User: The target is an HTH arsR-type domain-containing protein from Actinophytocola sp., possibly just one domain of it, and the binder is an antibody Fv.

Target: MDHDEVAERRFDVSRALDNRVRLAVLCALAAGDVPVADLVERMGGTVPGHLTVLRAAGLVDTGLAGRVRLASLHVVALLRALDAVASVERQPSG

Starting Fv: VH: EVQLVESGGGLVQPGGSLRLSCAASGFTFSDSFMHWVRQAPGKGLEWVAYILPEVSNTSYADSVKGRFTISADTSKNTAYLQMNSLRAEDTAVYYCARDYNGVAGLLDYWGQGTLVTVSS VL: DIQMTQSPSSLSASVGDRVTITCRASQSIGNTLAWYQQKPGKAPKLLIYSAYNLQSGVPSRFSGSRSGTDFTLTISSLQPEDFATYYCQQFNANTDTITFGQGTKVEIK

A model of the two together, with the target as the first chain:
């Protein structure tokens, strides 16, 4: 894969992650696929737009009958890495 | 085999109303987004509205908000477009289209279209 | 709102030519862009989704690319069945609405 293509895709992934609803959607998918209707009920009517952004970034994919899933185990690993970084406690000075 | 068949088009006077139907088969209707897209004679494509039938989640183009209502009857695998307060600029072929991937904006199957003419 | 400016509005080409059609978004949209082909009297047909991905059943001579907010559809070697009008399409995730470009008519030279 071309270095320029990887850089473009990395940027797209970063932008897709920069949204609280999109992060919540990704977390909801960690345990398995979910119908789009369930995501709309849980998170509101703006979910279709968020799913379109996530899919375009390669983070989600669709299964049969409109079920949404994480696109790969790499996305699972990404979410776990983000959680790990976010959970690091800062040590107080002194 | 996926099939979408539009019906209900015709000639109507300005200010009138018309209801279009889109009969669907060959896929799980309630879980797919259903869209209406129109094309005025000799012009480009203009998206009108979508619905996610199972939860009645909808969105509309600004040009039709308040005048058009999209709906669905999952027991009949049919989407509808109720068009009120019709104007000459609503004259177009109206297509229904399916979003197969369960996310809005990927219109992978389209019907044949039905013509709506709004004229005095 | 996001505006999609498609160019050219029309072009003439011969069978075997490489054809390039461009769509520019008025703001950043990532890869949320699709390309459609429409022949006279027929419904549009999806060619490419998410800027790069070829829809099942679409010939490999069609490809999509992106540079920033500029998106390109390329037909590497034009065939007789490719004379049609092409549209780009964007989904606006902020408003949950769809916008099509103005269209590009590809005609026999």
């Amino acid at each position: 894969m071309d270095h320029d293509e990887v850089a473009e895709r990395r940027f797209d992934v970063s932008r897709a992650l920069d949204n609280r609803v999109r992060l919540a959607v990704l977390c909801a998918l960690a345990a398995g696929d979910v119908p789009v209707a369930d995501l709309v009920e849980r998170m509101g009517g703006t979910v279709p737009g968020h799913l379109t952004v996530l899919r375009a970034a390669g983070l989600v994919d669709t299964g049969l009958a409109g079920r949404v899933r994480l696109a790969s185990l790499h996305v699972v690993a990404l979410l776990r890495a983000l959680d790990a970084v976010a959970s690091v406690e800062r040590q107080p000075s002194g | 085999e996926v099939q979408l068949v539009e019906s209900g088009g015709g000639l109507v006077q300005p200010g009138g109303s018309l209801r279009l139907s889109c009969a669907a088969s060959g896929f799980t209707f309630s879980d797919s987004f259903m869209h209406w897209v129109r094309q005025a004679p000799g012009k480009g494509l203009e998206w009108v509205a979508y619905i996610l039938p199972e939860v009645s989640n909808t969105s509309y183009a600004d040009s039709v908000k308040g005048r058009f209502t999209i709906s669905a009857d999952t027991s009949k695998n049919t989407a509808y477009l109720q068009m009120n307060s019709l104007r000459a600029e609503d004259t177009a072929v109206y297509y229904c289209a399916r979003d197969y991937n369960g996310v809005a904006g990927l219109l992978d199957y389209w019907g044949q279209g039905t013509l709506v003419t709004v004229s005095s | 709102d996001i505006q999609m400016t498609q160019s050219p509005s029309s072009l003439s080409a011969s069978v075997g030519d490489r054809v390039t059609i461009t769509c520019r978004a008025s703001q950043s949209i990532g890869n949320t862009l699709a390309w459609y082909q429409q022949k006279p009297g027929k419904a549009p047909k999806l060619l490419i989704y998410s800027a790069y991905n070829l829809q099942s059943g679409v010939p490999s001579r069609f490809s999509g690319s992106r540079s920033g907010t500029d998106f390109t559809l390329t037909i590497s070697s034009l065939q007789p069945e490719d004379f049609a009008t092409y549209y780009c399409q964007q989904f606006n995730a902020n408003t949950d609405t769809i916008t099509f470009g103005q269209g590009t008519k590809v005609e026999i030279k």

Where does the antibody sit?

Model: Every structure and outcome here is a prediction, and none rests on measurement. Binder residues are marked HC (heavy chain) or LC (light chain), numbered sequentially along each chain. Unmarked residues are the target's.

The site is mostly helical. The HC loops cover V36, A37, V40, P48, L51 and R55 and reach a loop around T62. The LC lies over G49, T52 and A56 and meets a charged stretch containing E8, D12 and R15. Each mutant is compared with its parent, the best design so far.

User: For predicted binding, is the mutant with HC N101->D, LC S50->D and LC Y52->R an upgrade or a downgrade?

Model: An upgrade, and it becomes the parent. In CDR-L2, LC S50 only grazes R55 and A56, whereas LC D50 rests against both and forms a salt bridge with R55. In CDR-H3, HC D101 keeps the backbone hydrogen bond to T62 and adds one to G63. LC R52 replaces a tyrosine with no lasting contact, but lies near the like-charged R9. Pairing R55 with an acid plausibly helps, though the three substitutions share the credit.

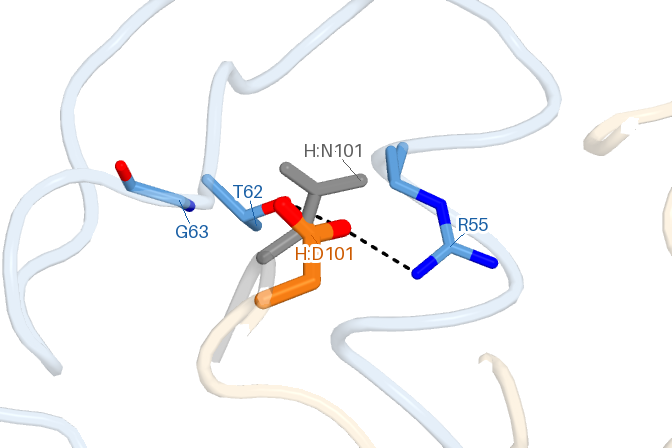
HC N101->D beside target R55, T62 and G63, with the old side chain gray, the new one orange and target residues blue. Throughout, dashed lines are the polar contacts of just the one model drawn; the text counts only contacts that most of the models share.

User: True or false: HC L106->I makes the antibody a weaker binder in the model.

Model: False; predicted binding barely shifts, and the parent stays. Leucine and isoleucine at this CDR-H3 position both lie against R55, so the change in branching seems to matter little.

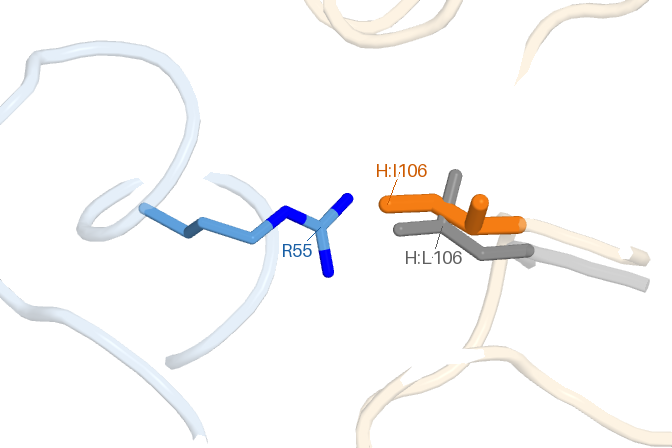
HC L106->I beside target R55.

User: Is LC S28->R predicted to bind better, worse or the same as the parent?

Model: About the same, so it is not kept. This CDR-L1 serine hydrogen-bonds to R15. Arginine instead forms a salt bridge with E8 and touches F11, but brings a positive charge close to R15. The gains and costs may cancel.

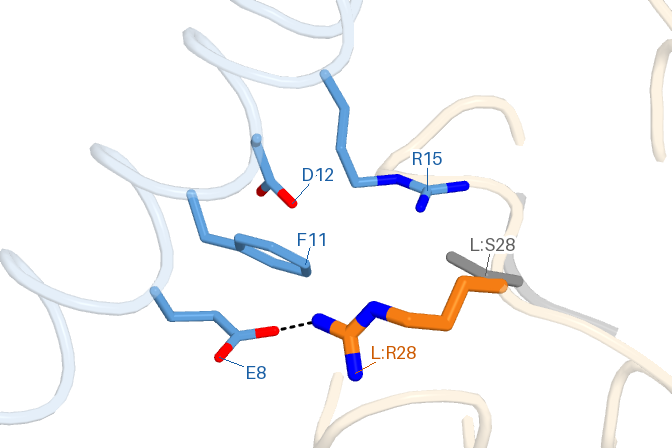
LC S28->R among target E8, F11, D12 and R15.

User: Claim: the mutant with LC N31->G and LC F91->L binds about as well as the parent. True or false?

Model: False; it is predicted to bind better and becomes the parent. In CDR-L1, LC N31 touches A56 and hydrogen-bonds to its backbone, while glycine only brushes D12 and A56. In CDR-L3, leucine keeps the phenylalanine's contact with G49 but loses T52. Elsewhere, LC R52 gains a salt bridge with E8 and LC D96 reaches T46. Smaller side chains may let the LC settle more favorably, but neither substitution is tested alone.

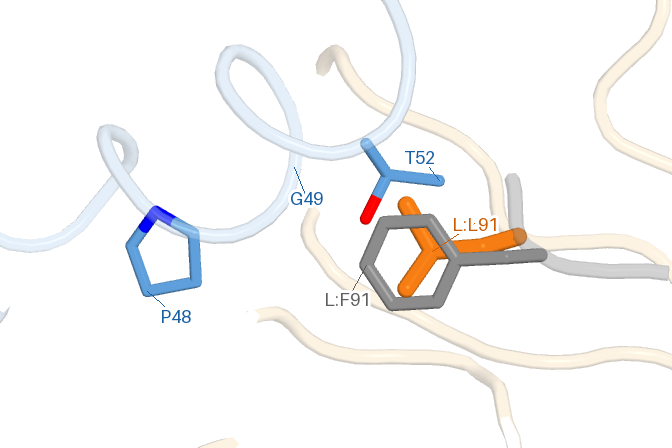
LC F91->L near target P48, G49 and T52.

User: Is HC V55->A expected to enhance or reduce affinity?

Model: It is expected to reduce it, and the parent stays. This CDR-H2 valine sits against A37, V40 and E41 on a target helix. Alanine still touches A37 and V40 but no longer reaches E41. The valine's extra methyl groups probably provide useful packing on this largely nonpolar patch.

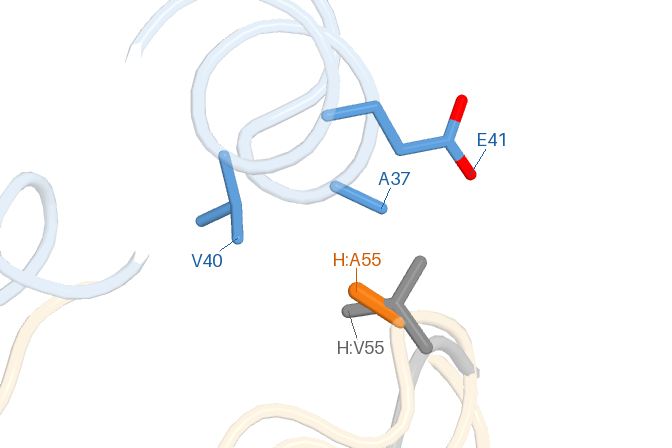
HC V55->A against target A37, V40 and E41.

User: Is HC V103->Y with HC L106->I a predicted upgrade or downgrade?

Model: A downgrade, so both are dropped. In CDR-H3, HC V103 nestles against L51 and T62; tyrosine leaves them for R55, which HC I106 now hardly reaches. HC D101 also loses the salt bridge to R55 that it has in the current parent, plus a hydrogen bond and packing with T62. Since HC L106->I is neutral alone, the bulky tyrosine is the likelier cause, perhaps by crowding the loop.

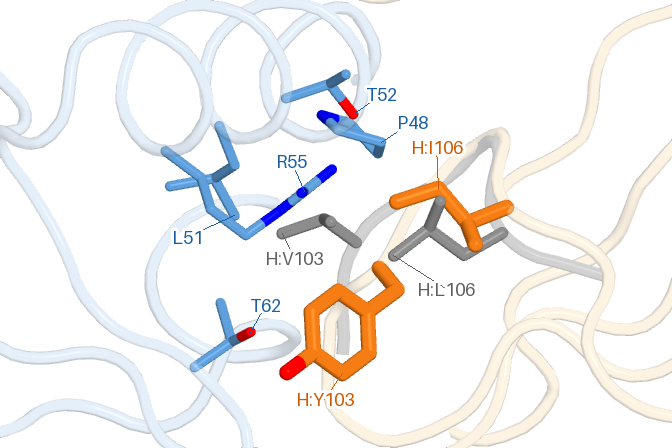
HC V103->Y and HC L106->I near target P48, L51, T52, R55 and T62.

User: True or false: HC F33->Y with LC D50->G weakens predicted binding.

Model: True, and by a wide margin, so the parent stays. In the parent, HC F33 of CDR-H1 lies on V36 and P48, and LC D50 pairs with R55. The mutant yields no reliable binding pose, so its contacts cannot explain the result. Losing the acid and adding a hydroxyl beside a nonpolar patch are both possible causes.

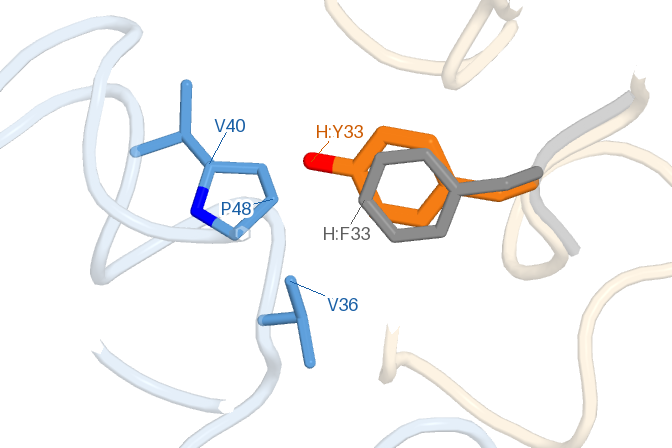
HC F33->Y near target V36, V40 and P48.

User: Does the mutant with HC N57->Y and HC A104->Y come out better, worse or the same?

Model: Worse in the prediction, and it is set aside. In CDR-H2, HC Y57 keeps the asparagine's contact with V40, adds G45 and P48, and hydrogen-bonds to the G45 backbone. In CDR-H3, HC Y104 keeps the alanine's backbone hydrogen bond to T52 and also touches P48. However, HC D101 loses hydrogen bonds to T62 and G63. The new rings may gain their contacts at the expense of CDR-H3's fit.

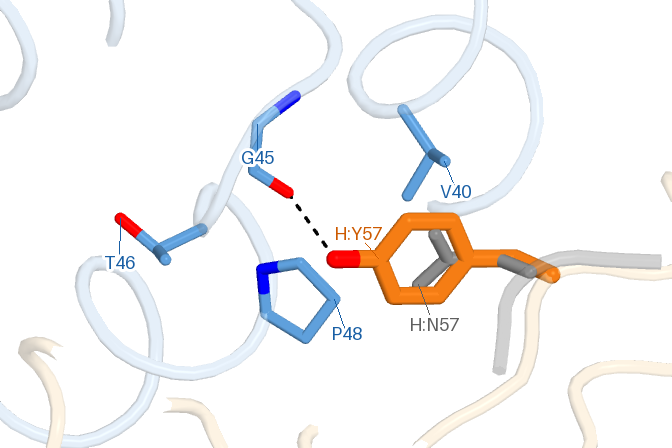
HC N57->Y near target V40, G45, T46 and P48.

User: Claim: HC F33->Q and the parent bind about equally. True or false?

Model: True, as modelled, so phenylalanine stays. Glutamine gives up V36 and only skims P48, and HC D101 loses a hydrogen bond to G63. Meanwhile, HC Y100 gains contact with G63, and the LC S28 backbone bonds to R15. These shifts may compensate, and the aromatic ring appears dispensable.

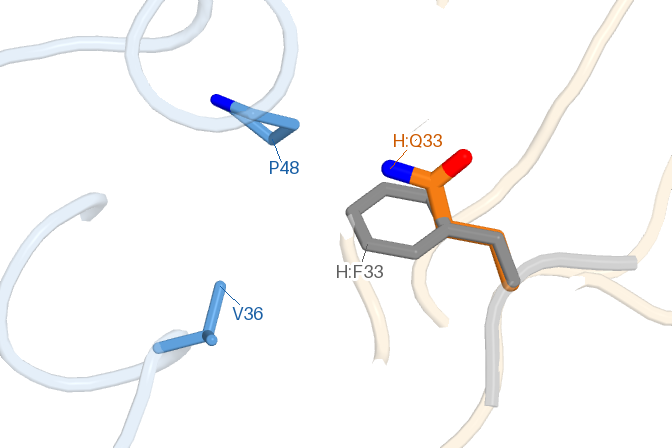
HC F33->Q beside target V36 and P48.

User: Are LC I29->R, LC T32->K and LC D50->Q together expected to enhance or reduce affinity?

Model: They are expected to reduce it sharply, and none is kept. The antibody adopts a different pose. In CDR-L1, LC position 29 has no stable target contact before or after, while LC K32 leaves the threonine's place on T52 and V53 to hydrogen-bond with the T62 backbone. LC Q50 loses both R55 and A56. Adding positive charge while removing the acid that pairs with R55 may disfavor the original pose, though the effects cannot be separated.

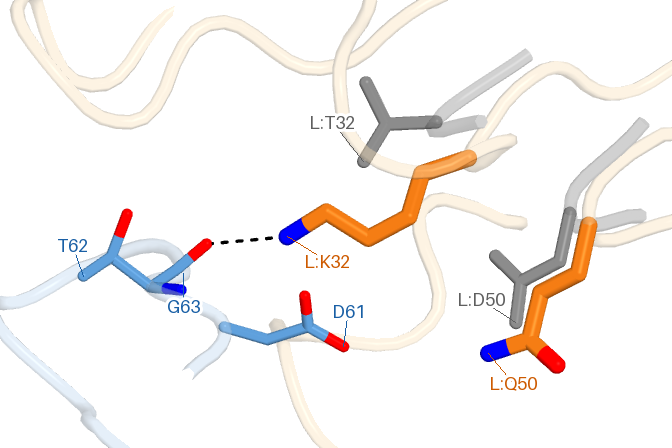
LC T32->K and LC D50->Q near target D61, T62 and G63, with the old binder laid onto the new pose.

User: Upgrade or downgrade in the model: HC F33->Y, HC Y50->L and LC G31->T?

Model: A downgrade, leaving the parent in place. HC Y33 holds P48 but loses V36. In CDR-H2, HC Y50 lightly touches G45 and P48, and leucine makes no persistent contact. LC T31 hydrogen-bonds to the A56 backbone, as the earlier asparagine does, without rescuing the mutant. Thinner coverage of the target's nonpolar face could contribute, but the loss of V36 is tolerated with HC Q33, so the contacts give no clear culprit.

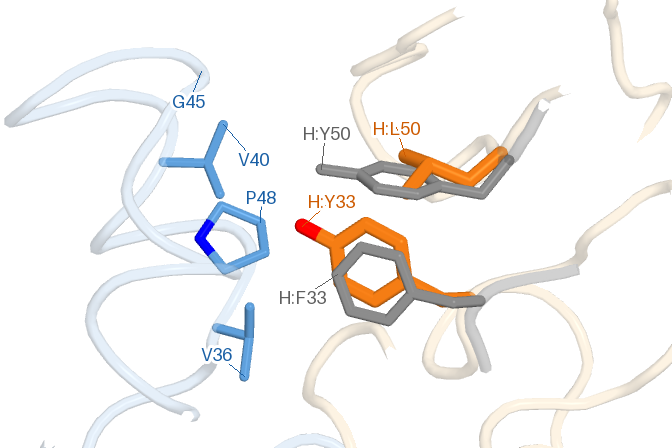
HC F33->Y and HC Y50->L near target V36, V40, G45 and P48.

User: True or false: LC A93->M makes a weaker binder.

Model: True, it is predicted to be weaker and is not kept. This CDR-L3 alanine touches G49. Methionine also reaches R22 and V53, while HC D101 loses a hydrogen bond to G63. A long nonpolar side chain may be a poor neighbor for R22, covering its charge without pairing it.

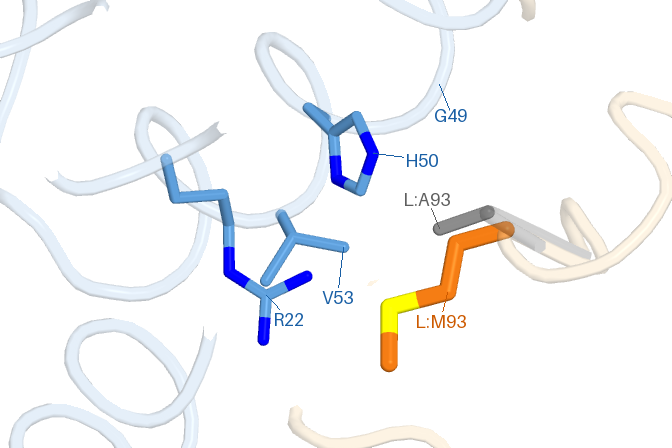
LC A93->M among target R22, G49, H50 and V53.

User: Is HC D101->Q predicted to be better, worse or the same?

Model: About the same, so aspartate stays. Glutamine keeps only the backbone hydrogen bond to T62, losing the salt bridge with R55, the other T62 contacts and the bonds to G63. The contacts do not explain why this costs so little. It does caution against blaming other mutants' setbacks solely on lost HC D101 contacts.

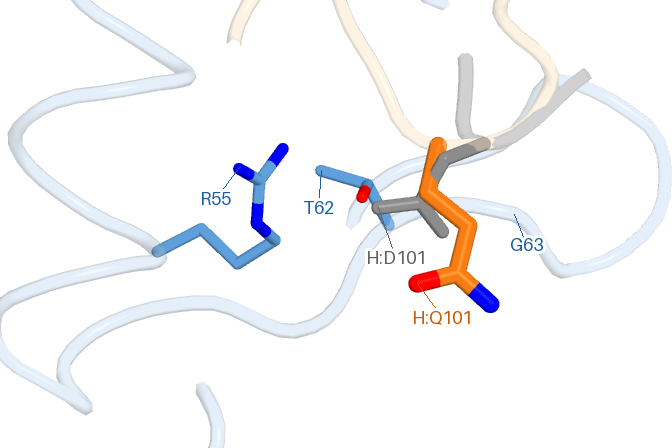
HC D101->Q beside target R55, T62 and G63.

User: Claim: LC A93->S binds about as well as the parent. True or false?

Model: True, according to the prediction, and the parent is unchanged. Serine touches G49 just as alanine does, and its short hydroxyl side chain finds no new partner.

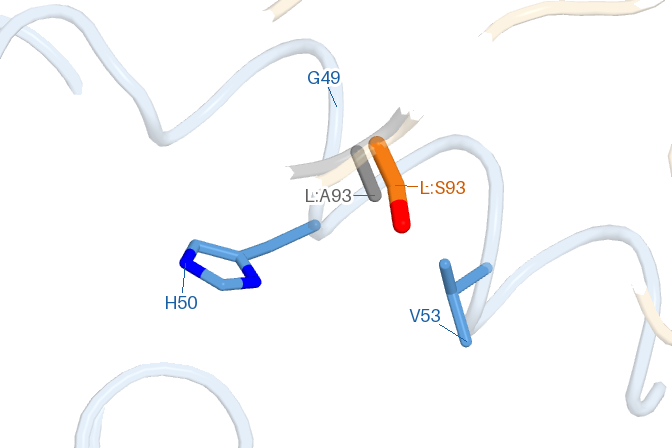
LC A93->S near target G49, H50 and V53.

User: Is LC A93->E expected to enhance or reduce affinity?

Model: It is expected to enhance it, and this mutant becomes the parent. Glutamate keeps G49, adds V53 and forms salt bridges with R15 and R22. The LC S28 backbone also gains a hydrogen bond to R15. Methionine has similar reach but fares worse, and serine is polar but changes little, so the benefit probably comes from a negative charge that extends to the arginines.

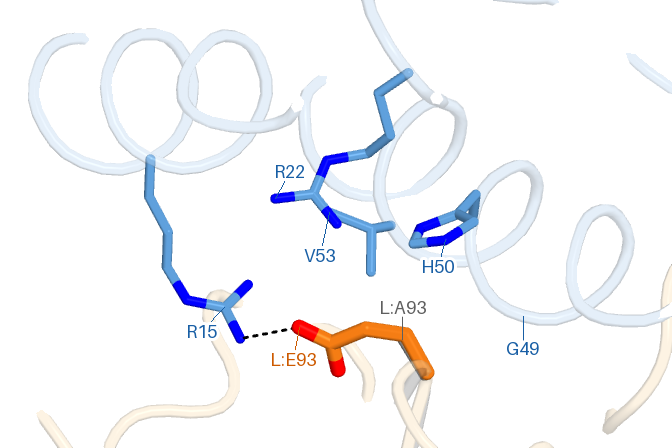
LC A93->E among target R15, R22, G49, H50 and V53.

User: Which design is best overall, and what does this target want from a binder?

Model: The best carries HC N101->D together with LC N31->G, LC S50->D, LC Y52->R, LC F91->L and LC A93->E. It is predicted to bind far better than the starting Fv, with moderate confidence in the modelled interface.

Final Fv: VH: EVQLVESGGGLVQPGGSLRLSCAASGFTFSDSFMHWVRQAPGKGLEWVAYILPEVSNTSYADSVKGRFTISADTSKNTAYLQMNSLRAEDTAVYYCARDYDGVAGLLDYWGQGTLVTVSS VL: DIQMTQSPSSLSASVGDRVTITCRASQSIGGTLAWYQQKPGKAPKLLIYDARNLQSGVPSRFSGSRSGTDFTLTISSLQPEDFATYYCQQLNENTDTITFGQGTKVEIK

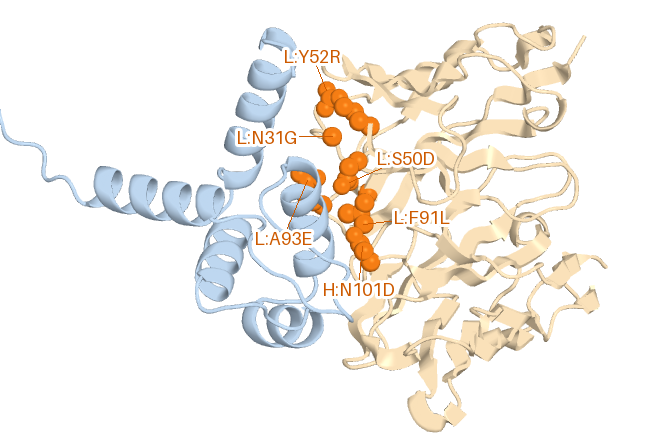
The final complex, with the target pale blue, the binder pale orange and side chains that differ from the start shown as orange spheres.

The predictions favor matched charges around a compact contact surface. The clearest case is a long acidic side chain at LC 93, facing R15 and R22. An acid at LC 50 pairs with R55, and both mutants that remove it fare far worse, although each carries other substitutions. The acidic stretch of the target takes arginines: LC R52 meets E5 and E8, and framework LC R66 meets E8 and D12.

Between these charges, the predictions favor modest side chains: HC V55 on A37, V40 and E41, HC V103 on L51, T52 and T62, and the pairing of LC G31 with LC L91. HC 101 and HC 104 supply backbone hydrogen bonds to T62 and T52. There is some freedom at HC 33 and HC 101, which accept glutamine, and at HC 106, which accepts isoleucine.

They disfavor shrinking HC V55, placing methionine beside R22, and the combinations that add tyrosine at HC 33, 57, 103 or 104 or positive charge at LC 29 and 32. Extra contact alone does not reliably improve predicted binding; the side chain has to suit the surface it reaches.